# A nanobody against an actinomycete XRE-family regulator

The starting design is a 121-residue nanobody modelled against a transcriptional regulator with an XRE-family helix-turn-helix domain, from Actinomycetes. It sits across the target's helices and connecting loops, using framework residues as well as all three CDRs. Every structure and outcome here is computed, and none has been confirmed by experiment.

Target sequence: MPKLTLVPRTPRPPARPAPLLRDAVGAVLRAERSAQHRTLADVADAARVSLPHLSEVERGRKEPSSEVLAAICTALDLTLADLLRRTASHVAETTTAPAAPRTAPRVSLSLAA

Starting design: QVQLVESGGGLVQAGGSLRLSCAASGFDFDEYSAYWYRQAPGKEREWVAAIMRLRRTTRYADSVKGRFTISRDNAKNTVYLQMNSLKPEDTAVYYCNVGNSSYPIGEDSYWGQGTQVTVSA

Folding the sequences together gives this model.
């Protein structure tokens, strides 16, 4: 009488948890400020927000009001559409596994047919 | 295909002037802020100047403020760097690059061959 052997499926790796919206927005704003070669002080002055407030927003520690966010975007030469597009891309990238490095080939053992 | 081609470099004596050009093709240049960088032998690439896509505000590294002027001509898909009062310390290969709404400048973007600027004492 043949025994049914359950072959366990390879567990699906856990999906990376989605970042909070404020984490993603903060990361996008910080990346843009860095790409523009600007300091927190420069951008805070341009946005008319305090330096500590901008720092908290960039680190994802505060939810900025819509008005504060608009002021930061204007200071960074971003439209709201730019911010939303980049934020969506950031969330998609952090919730999916990154591409495997090209120098680490996948080794699999399979039964030859 | 995205292309950025720098030109206008050369040999100039200290105190002289050069105008660099960067011709862009293969993308919607109007949607990007433009940047100039430079790299001296044995040093890391450093930012020199920026011009923003929407407001056209300009910014400069402290070492070049008052001597260099960045500008753009969107009809020609070209960004310029006017370099005046050149010093031997400005000797470097100069590169342009662009930033877009989806990616930080310099990470996934193309770096061309650049244009050599040599300032003799």
């Amino acid at each position: 009488m043949p025994k049914l052997t359950l072959v366990p499926r390879t567990p699906r790796p856990p999906a990376r948890p989605a970042p909070l919206l404020r984490d993603a927005v903060g990361a996008v704003l910080r990346a843009e400020r860095s790409a523009q070669h600007r300091t927190l002080a420069d951008v805070a002055d341009a946005a008319r927000v305090s330096l500590p407030h901008l720092s908290e927003v960039e680190r994802g520690r505060k939810e900025p009001s819509s008005e504060v966010l608009a002021a930061i975007c204007t200071a960074l030469d971003l439209t709201l559409a730019d911010l939303l597009r980049r934020t969506a891309s950031h969330v998609a990238e952090t919730t999916t596994a990154p591409a495997a490095p090209r120098t680490a080939p996948r080794v699999s053992l399979s039964l030859a047919a | 295909q995205v292309q950025l081609v720098e030109s206008g470099g050369g040999l100039v004596q200290a105190g002289g002037s050069l105008r660099l050009s960067c011709a862009a093709s293969g993308f919607d240049f109007d949607e990007y802020s433009a940047y100039w960088y430079r790299q001296a032998p044995g040093k890391e690439r450093e930012w020199v100047a920026a011009i923003m896509r929407l407001r056209r505000t300009t910014r400069y590294a402290d070492s070049v403020k008052g001597r260099f002027t960045i500008s753009r001509d969107n009809a020609k898909n070209t960004v310029y760097l006017q370099m005046n009062s050149l010093k031997p310390e400005d000797t470097a290969v100069y590169y342009c690059n662009v930033g877009n709404s989806s990616y930080p400048i310099g990470e996934d973007s193309y770096w061309g061959q650049g244009t050599q600027v040599t300032v003799s004492a």

Numbering runs sequentially along each chain and follows no antibody scheme. The binder's Tyr35, Tyr37 and Trp47 gather around target His37, with Tyr37 hydrogen bonding to it. CDR2 lies along target Asp77, held by backbone hydrogen bonds at binder Arg53, Leu54 and Arg55, while Arg53 also forms a salt bridge with target Asp82. In CDR3, binder Ser101 meets target Asp82 and Arg86.

## CDR2 and the target's Asp77 loop

The first candidate is Y35E+L54F. Binder Tyr35 rests against target Gln36 and His37, and binder Leu54 against target Asp77. There is reason to expect much weaker binding from this pair, and the starting design remains the current lead. The candidate cannot be placed reliably on the target, so there are no new contacts to read. Trading an interface ring for a carboxylate looks costly, but either replacement could be responsible.

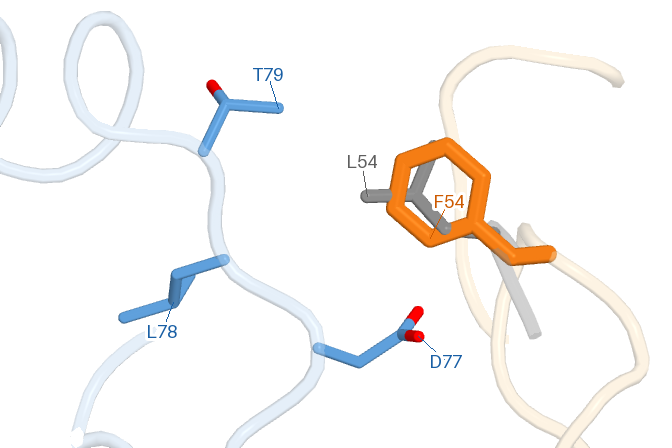
L54F is laid onto the earlier pose beside target Asp77, Leu78 and Thr79, with the old side chain gray, the new one orange and the target's residues blue. These views use one predicted model apiece and draw its polar contacts as dashes; the description keeps to bonds found in a majority of the models.

L54E+Y103K changes the same leucine along with binder Tyr103, a CDR3 residue without a consistent partner. This candidate is predicted to fall far short of the current lead. No dependable binding mode emerges. A glutamate beside target Asp77 could be repelled, although the lysine may contribute too.

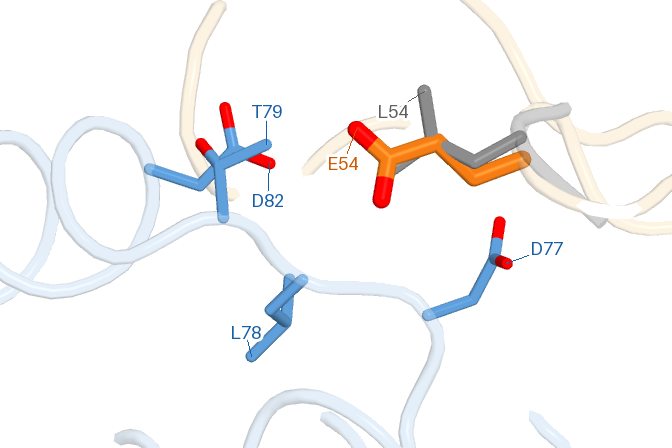
L54E is overlaid on the earlier pose near target Asp77, Thr79 and Asp82.

L54K, on its own, puts a positive charge where the leucine meets target Asp77. It leaves the nanobody a much weaker binder in the prediction, again without a settled placement. If this site simply wanted a countercharge, lysine should serve. I infer that it prefers an uncharged surface, perhaps because a charged group would have to shed water here.

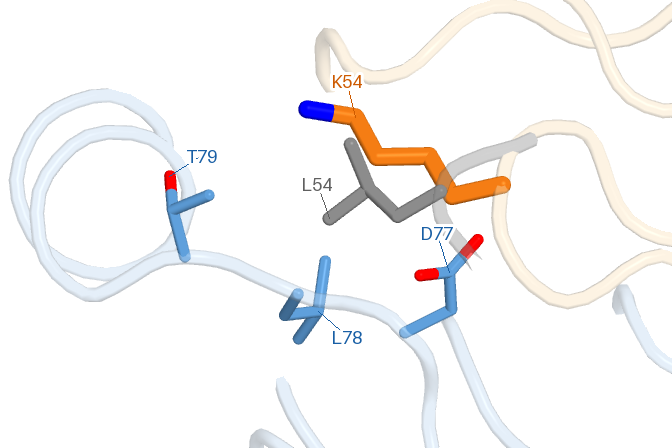
L54K appears with target Asp77, Leu78 and Thr79.

## CDR3 and the helix bearing target Asp82

In S102D+P104V, binder Ser102 only grazes target Arg85 and Arg86 beforehand, and binder Pro104 has no regular contact. The pair seems to hurt modelled binding and is dropped. The nanobody shifts, its Asp102 forms a salt bridge with target Arg85, and its Arg55 gains one with target Asp77, while Val104 stays unengaged. These gains do not explain the loss; removing proline may loosen the loop.

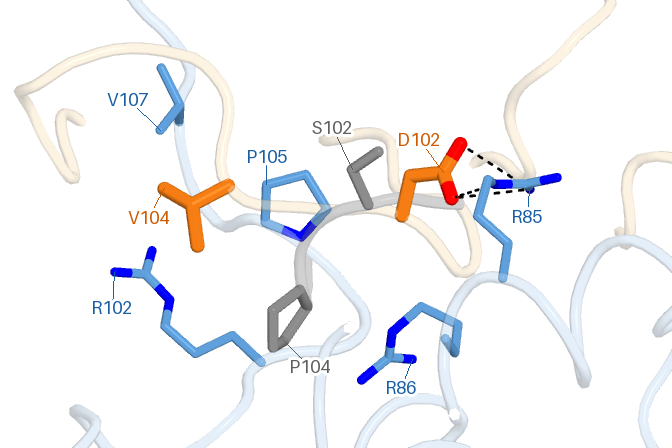
S102D+P104V is drawn near target Arg85, Arg86 and Arg102, with the old binder laid onto the new pose.

R53K+S101E alters binder Arg53, which pairs with target Asp82, and binder Ser101, which touches that aspartate and has a backbone hydrogen bond to target Arg86. We can expect weaker binding than the current lead offers. In a shifted pose, Lys53 keeps the arginine's bonds but sits near the target's positive Arg86. Glu101 loses the serine's contacts and approaches the target's negative Asp82. Either repulsion could account for the decline.

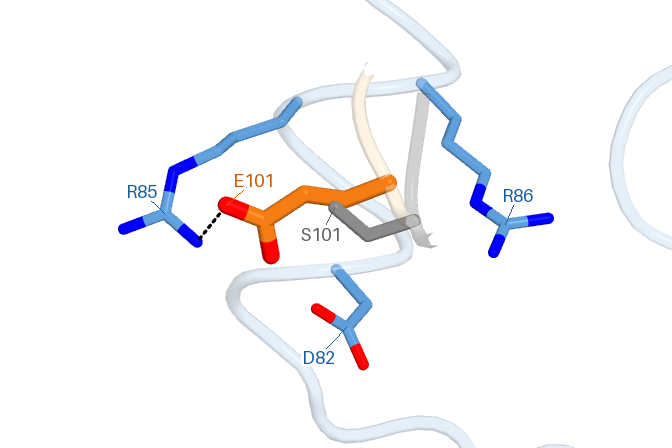
S101E is shown among target Asp82, Arg85 and Arg86.

S101G+I105E removes that serine's side chain and replaces binder Ile105, which brushes target Ala35. The resulting nanobody underperforms the current lead in predicted binding. As the pose moves, Gly101 loses the hydrogen bond and only skims target Glu32 and Arg86, and Glu105 finds no partner. Binder Arg55 gains a salt bridge to target Asp77, but binder Tyr35 leaves target His37 and binder Arg53 nears target Arg86. A more flexible CDR3 may seat the whole nanobody less well.

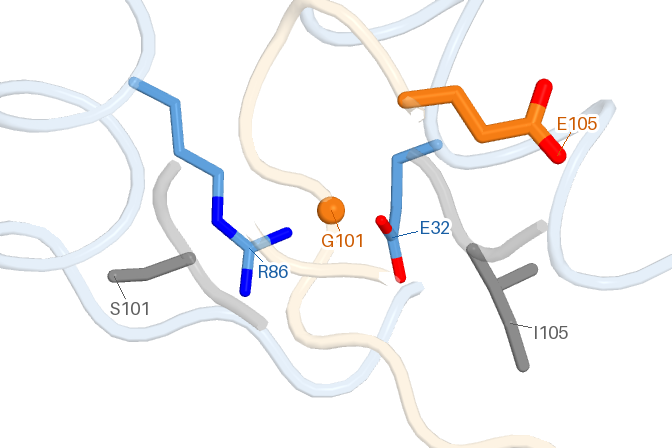
S101G+I105E is drawn with target Glu32 and Arg86, the old binder superposed on the new pose.

## Around target Thr74, His37 and the C-terminal stretch

R55Q+Y110V replaces binder Arg55, which lies against target Thr74 and Asp77, and binder Tyr110, which has no lasting contact. The pair makes the nanobody a stronger predicted binder and becomes the current lead. The pose adjusts, and Gln55 keeps the backbone hydrogen bond to target Asp77 while adding a bond to the backbone of target Thr74. A neutral amide may fit this spot better than a long cation, though an indirect effect of Val110 cannot be excluded.

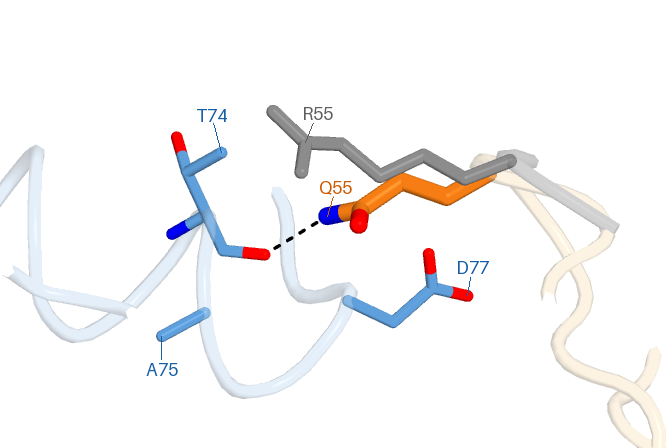
R55Q is seen beside target Thr74, Ala75 and Asp77, with the old binder laid onto the new pose.

Y35E now comes alone, replacing the binder ring that lies against target Gln36 and His37. It appears to damage computed binding badly and is not kept. No reliable docking remains, and this time the loss belongs to a single replacement. Glutamate probably cannot supply the broad surface that tyrosine offers the histidine.

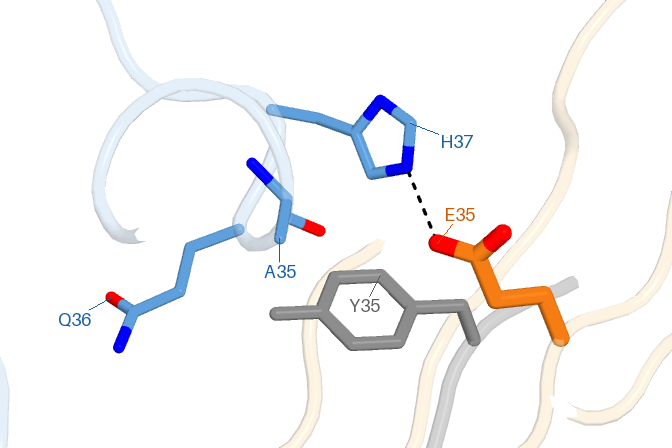
Y35E is shown with target Ala35, Gln36 and His37.

E107D shortens binder Glu107, which in the current lead forms a salt bridge with Arg102 of the target's C-terminal stretch. Binding is expected to be neither stronger nor weaker, so glutamate stays. The pose shifts and Asp107 holds no steady contact, suggesting that the bridge is worth little, as is common for exposed ion pairs.

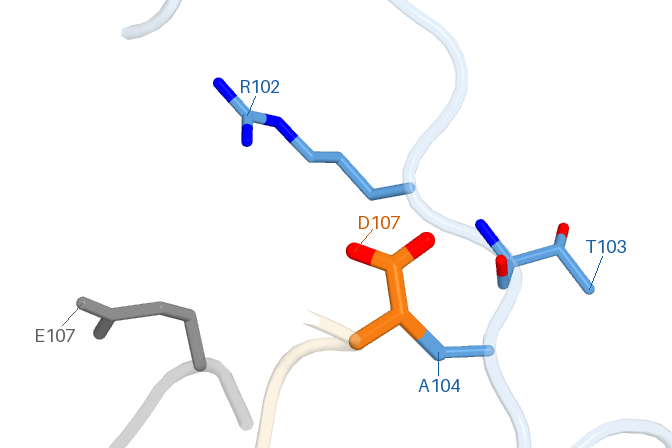
E107D is drawn near target Arg102, Thr103 and Ala104, with the old binder overlaid on the new pose.

## CDR3 and the helix bearing target Glu32

S101P+I105P puts prolines into CDR3. At this point binder Ser101 has its backbone hydrogen bond to target Arg86, and binder Ile105 is unengaged. The candidate is predicted to outperform the current lead and takes its place. Pro101 preserves the backbone bond, and Pro105 settles against target Ala31 and Ala35. In the adjusted pose, binder Gln55 and Ser102 gain hydrogen bonds to target Asp77 and Asp82 respectively, while binder Tyr35 lets go of target Gln36. Loop stiffening and the new nonpolar contact are both plausible causes, and neither proline can be credited alone.

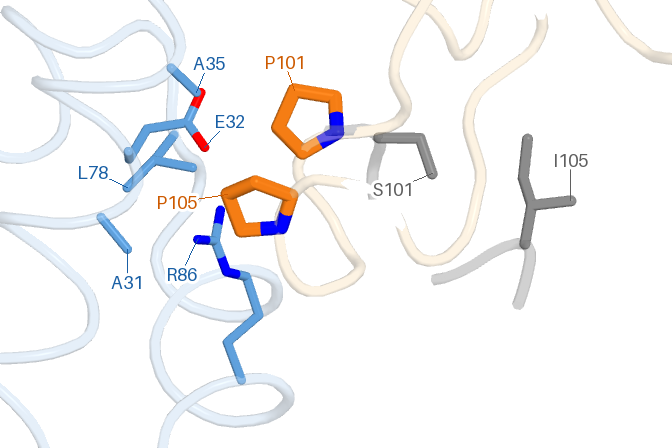
S101P+I105P appears with target Ala31, Glu32, Ala35 and Arg86.

G99R adds a long side chain at binder Gly99, which has no stable contact with the target. It leaves the nanobody a stronger binder in the model and is carried forward. Arg99 reaches target Glu32 and forms a salt bridge. It also comes close to target Arg86, but the new pairing apparently outweighs that repulsion.

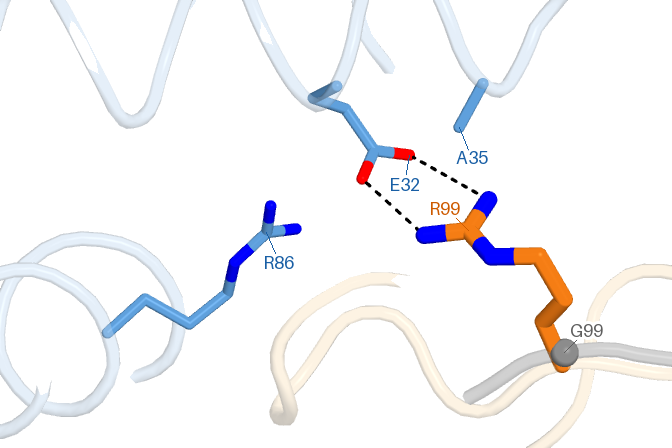
G99R is shown with target Glu32, Ala35 and Arg86.

## The surface between target Gln36 and Asp77, and its margins

M52H+Y103E replaces binder Met52, which spans target Gln36 and Asp77, and binder Tyr103, now just within reach of target Arg86. The pair seems very harmful to predicted binding and is discarded. His52 touches only the aspartate, and Glu103 stays marginal. Binder Gln55 loses a hydrogen bond and its packing with target Asp77, and binder Ser102 loses its bond to target Asp82. Flexible methionine may fill this space in a way that a polar ring cannot, though the glutamate's share is unknown.

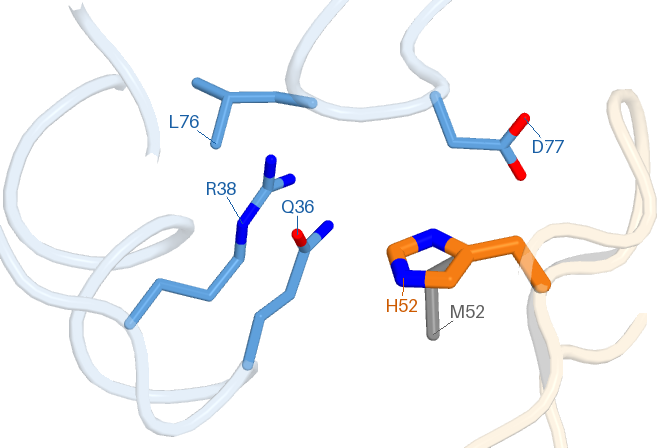
M52H is drawn among target Gln36, Arg38, Leu76 and Asp77.

L54Y puts an aromatic ring where the binder's leucine leans on target Asp77. There is reason to expect about the same binding, and leucine is retained. Tyr54 keeps the backbone bond and lies against target Thr79 instead, while hydrogen bonds from binder Gln55 to target Asp77 and binder Arg59 to target Gln36 disappear. Set beside the lysine result, this suggests that the position tolerates bulk more readily than charge.

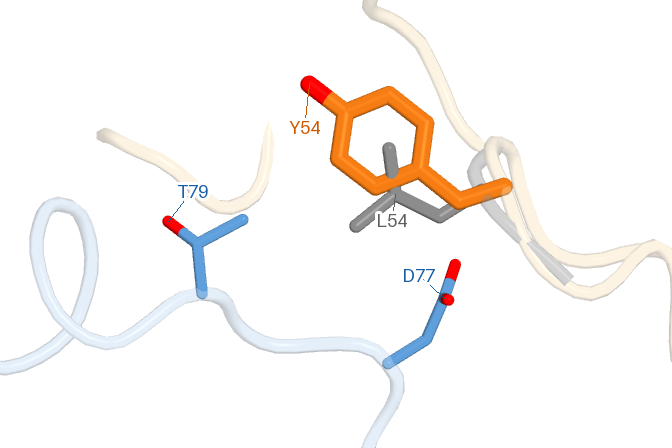
L54Y appears beside target Asp77 and Thr79.

Y35W+S102R enlarges binder Tyr35, which rests on target His37, and binder Ser102, which hydrogen bonds to target Asp82. This candidate trails the current lead in modelled binding. Trp35 contacts target Gln36 in place of the histidine, and the new arginine lies against target Arg85, a like charge. Binder Met52 also loses target Gln36, and binder Gln55 loosens its hold on target Asp77. An oversized ring, charge repulsion or both may be at fault.

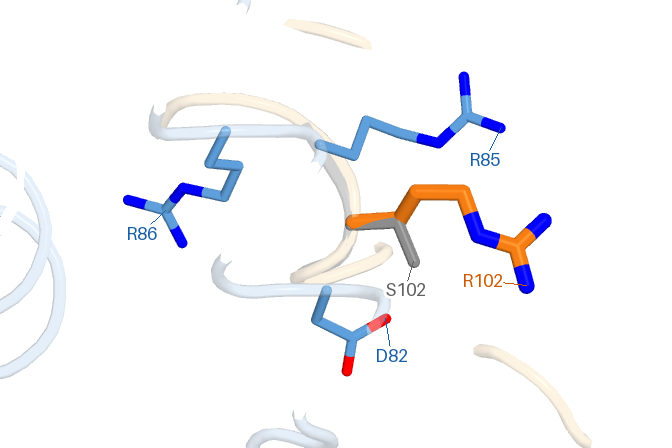
S102R is shown with target Asp82, Arg85 and Arg86.

Y35Q+M52K makes polar replacements of the binder tyrosine on target His37 and the binder methionine across target Gln36 and Asp77. It leaves a far weaker predicted binder and goes no further. Gln35 has no consistent partner. Lys52 still touches the aspartate and bonds to the backbone of target Ala75, but sits near target Arg38. Although binder Arg53 gains a bond to the backbone of target Asp77, binder Gln55 loses its hydrogen bonds to target Thr74 and Asp77. The new bonds probably cannot repay the lost packing and the disturbance to CDR2.

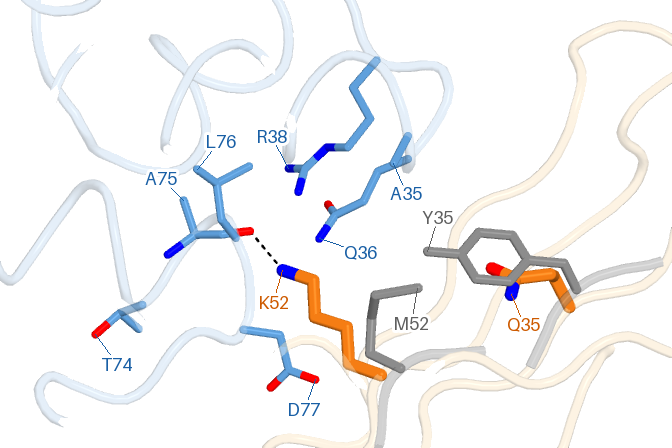
Y35Q+M52K is drawn with target Gln36, Arg38, Thr74, Ala75 and Asp77.

Y103F+E107T changes binder Tyr103, which grazes target Arg86, and binder Glu107, now near the target's like-charged Glu93. The pair seems not to matter for computed binding and is not adopted. Phe103 remains at the fringe, and Thr107 makes no regular contact. Removing the acid brings no evident gain, so I read both positions as peripheral.

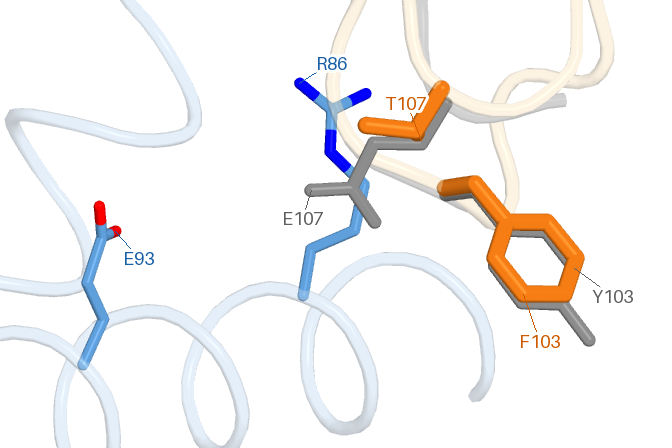
Y103F+E107T appears with target Arg86 and Glu93.

S33D replaces binder Ser33, a CDR1 residue in slight contact with target Asp77. We can expect binding to stay about level, and the current lead stands. Asp33 lies near target Glu32 and Asp77, and binder Met52 loses contact with target Gln36. Both changes look unfavorable, so the contacts do not explain this tolerance.

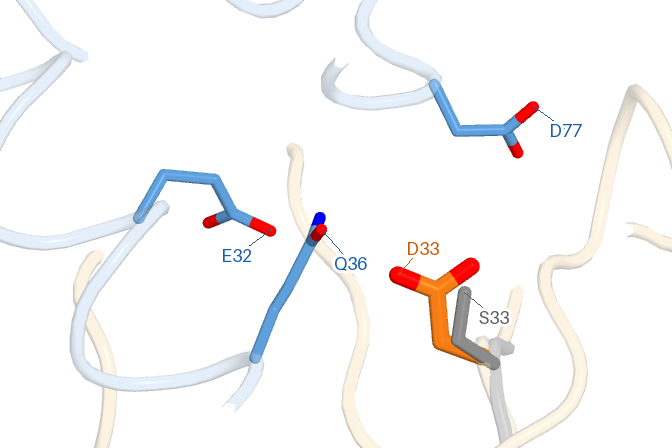
S33D is shown among target Glu32, Gln36 and Asp77.

S33Y+R99I changes the same lightly engaged serine together with binder Arg99, the salt-bridge partner of target Glu32. The candidate is predicted to bind far less well than the current lead. Tyr33 is busy, lying against target Glu32, Gln36 and Asp77, with hydrogen bonds to the glutamate, the glutamine and the backbone of target Leu76 and Asp77. Yet Ile99 engages nothing, binder Met52 loses target Gln36, and binder Gln55 gives up part of its hold on target Asp77. Losing the salt bridge likely matters, and the tyrosine may also crowd its neighbors. A residue can gain contacts while the interface as a whole suffers.

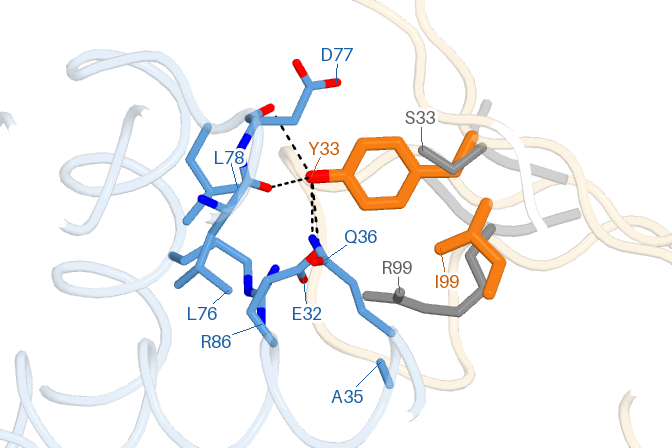
S33Y+R99I is drawn with target Glu32, Gln36, Leu76, Asp77 and Arg86.

R59P replaces binder Arg59, which bonds to the backbone of target Gln36 and lies against both that residue and the target's like-charged Arg38. It leaves an equally good binder by prediction, so arginine stays. Pro59 keeps contact with target Arg38, and binder Arg53 gains a hydrogen bond and a salt bridge with target Asp77. Meanwhile binder Gln55 loses hydrogen bonds to target Thr74 and Asp77, and binder Pro105 leaves target Ala31. Relief of repulsion and the new bonds may roughly cancel these losses.

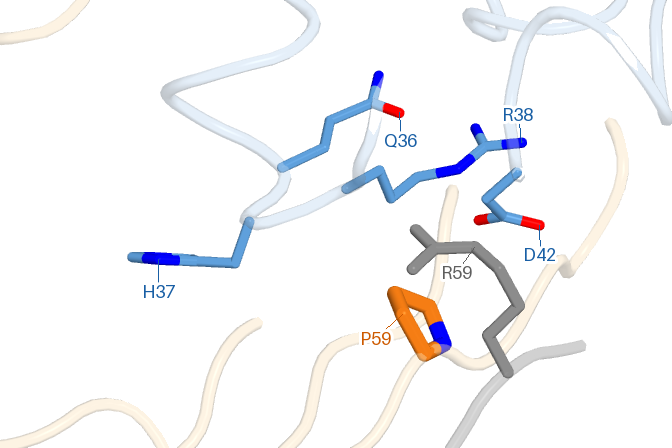
R59P appears with target Gln36, His37, Arg38 and Asp42.

## The interface as a whole

The best design overall carries R55Q+G99R+S101P+I105P+Y110V. It is predicted to bind far better than the starting design, and its interface is modelled with confidence.

Final design: QVQLVESGGGLVQAGGSLRLSCAASGFDFDEYSAYWYRQAPGKEREWVAAIMRLQRTTRYADSVKGRFTISRDNAKNTVYLQMNSLKPEDTAVYYCNVRNPSYPPGEDSVWGQGTQVTVSA

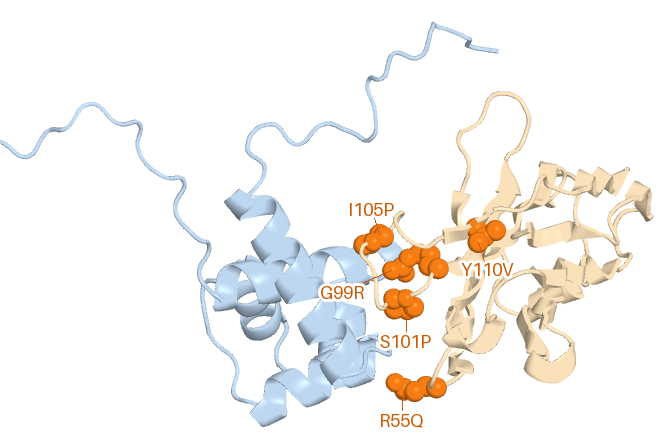
The final complex is shown with the target pale blue, the binder pale orange and the side chains that differ from the start as orange spheres.

The predictions favor a binder that surrounds target His37 with aromatic side chains and lays CDR2 along target Asp77. On the binder, that means tyrosine at 35, flexible and nonpolar methionine at 52, an uncharged leucine or tyrosine at 54, and probably glutamine at 55 to reach the target's backbone. Binder Tyr37 and Trp47 complete the aromatic group, though neither is varied, and Arg53 supplies a positive partner for target Asp82.

In CDR3, they favor arginine at 99 facing target Glu32, the only gain traced to a single replacement. Prolines at 101 and 105 are favored as a pair, with a small polar serine at 102 bonding to target Asp82. Binder positions 59, 103 and 107 accept at least some change with little predicted effect.

The clearest things to avoid are glutamate at binder position 35 and lysine at 54. Paired replacements also argue, less directly, against an acid at 54, histidine or lysine at 52, tryptophan or glutamine at 35, glycine or glutamate at 101, and a charge at 102. On this target, a new salt bridge or hydrogen bond is most likely to improve predicted binding when the existing packing and the CDR2 hydrogen bonds survive it.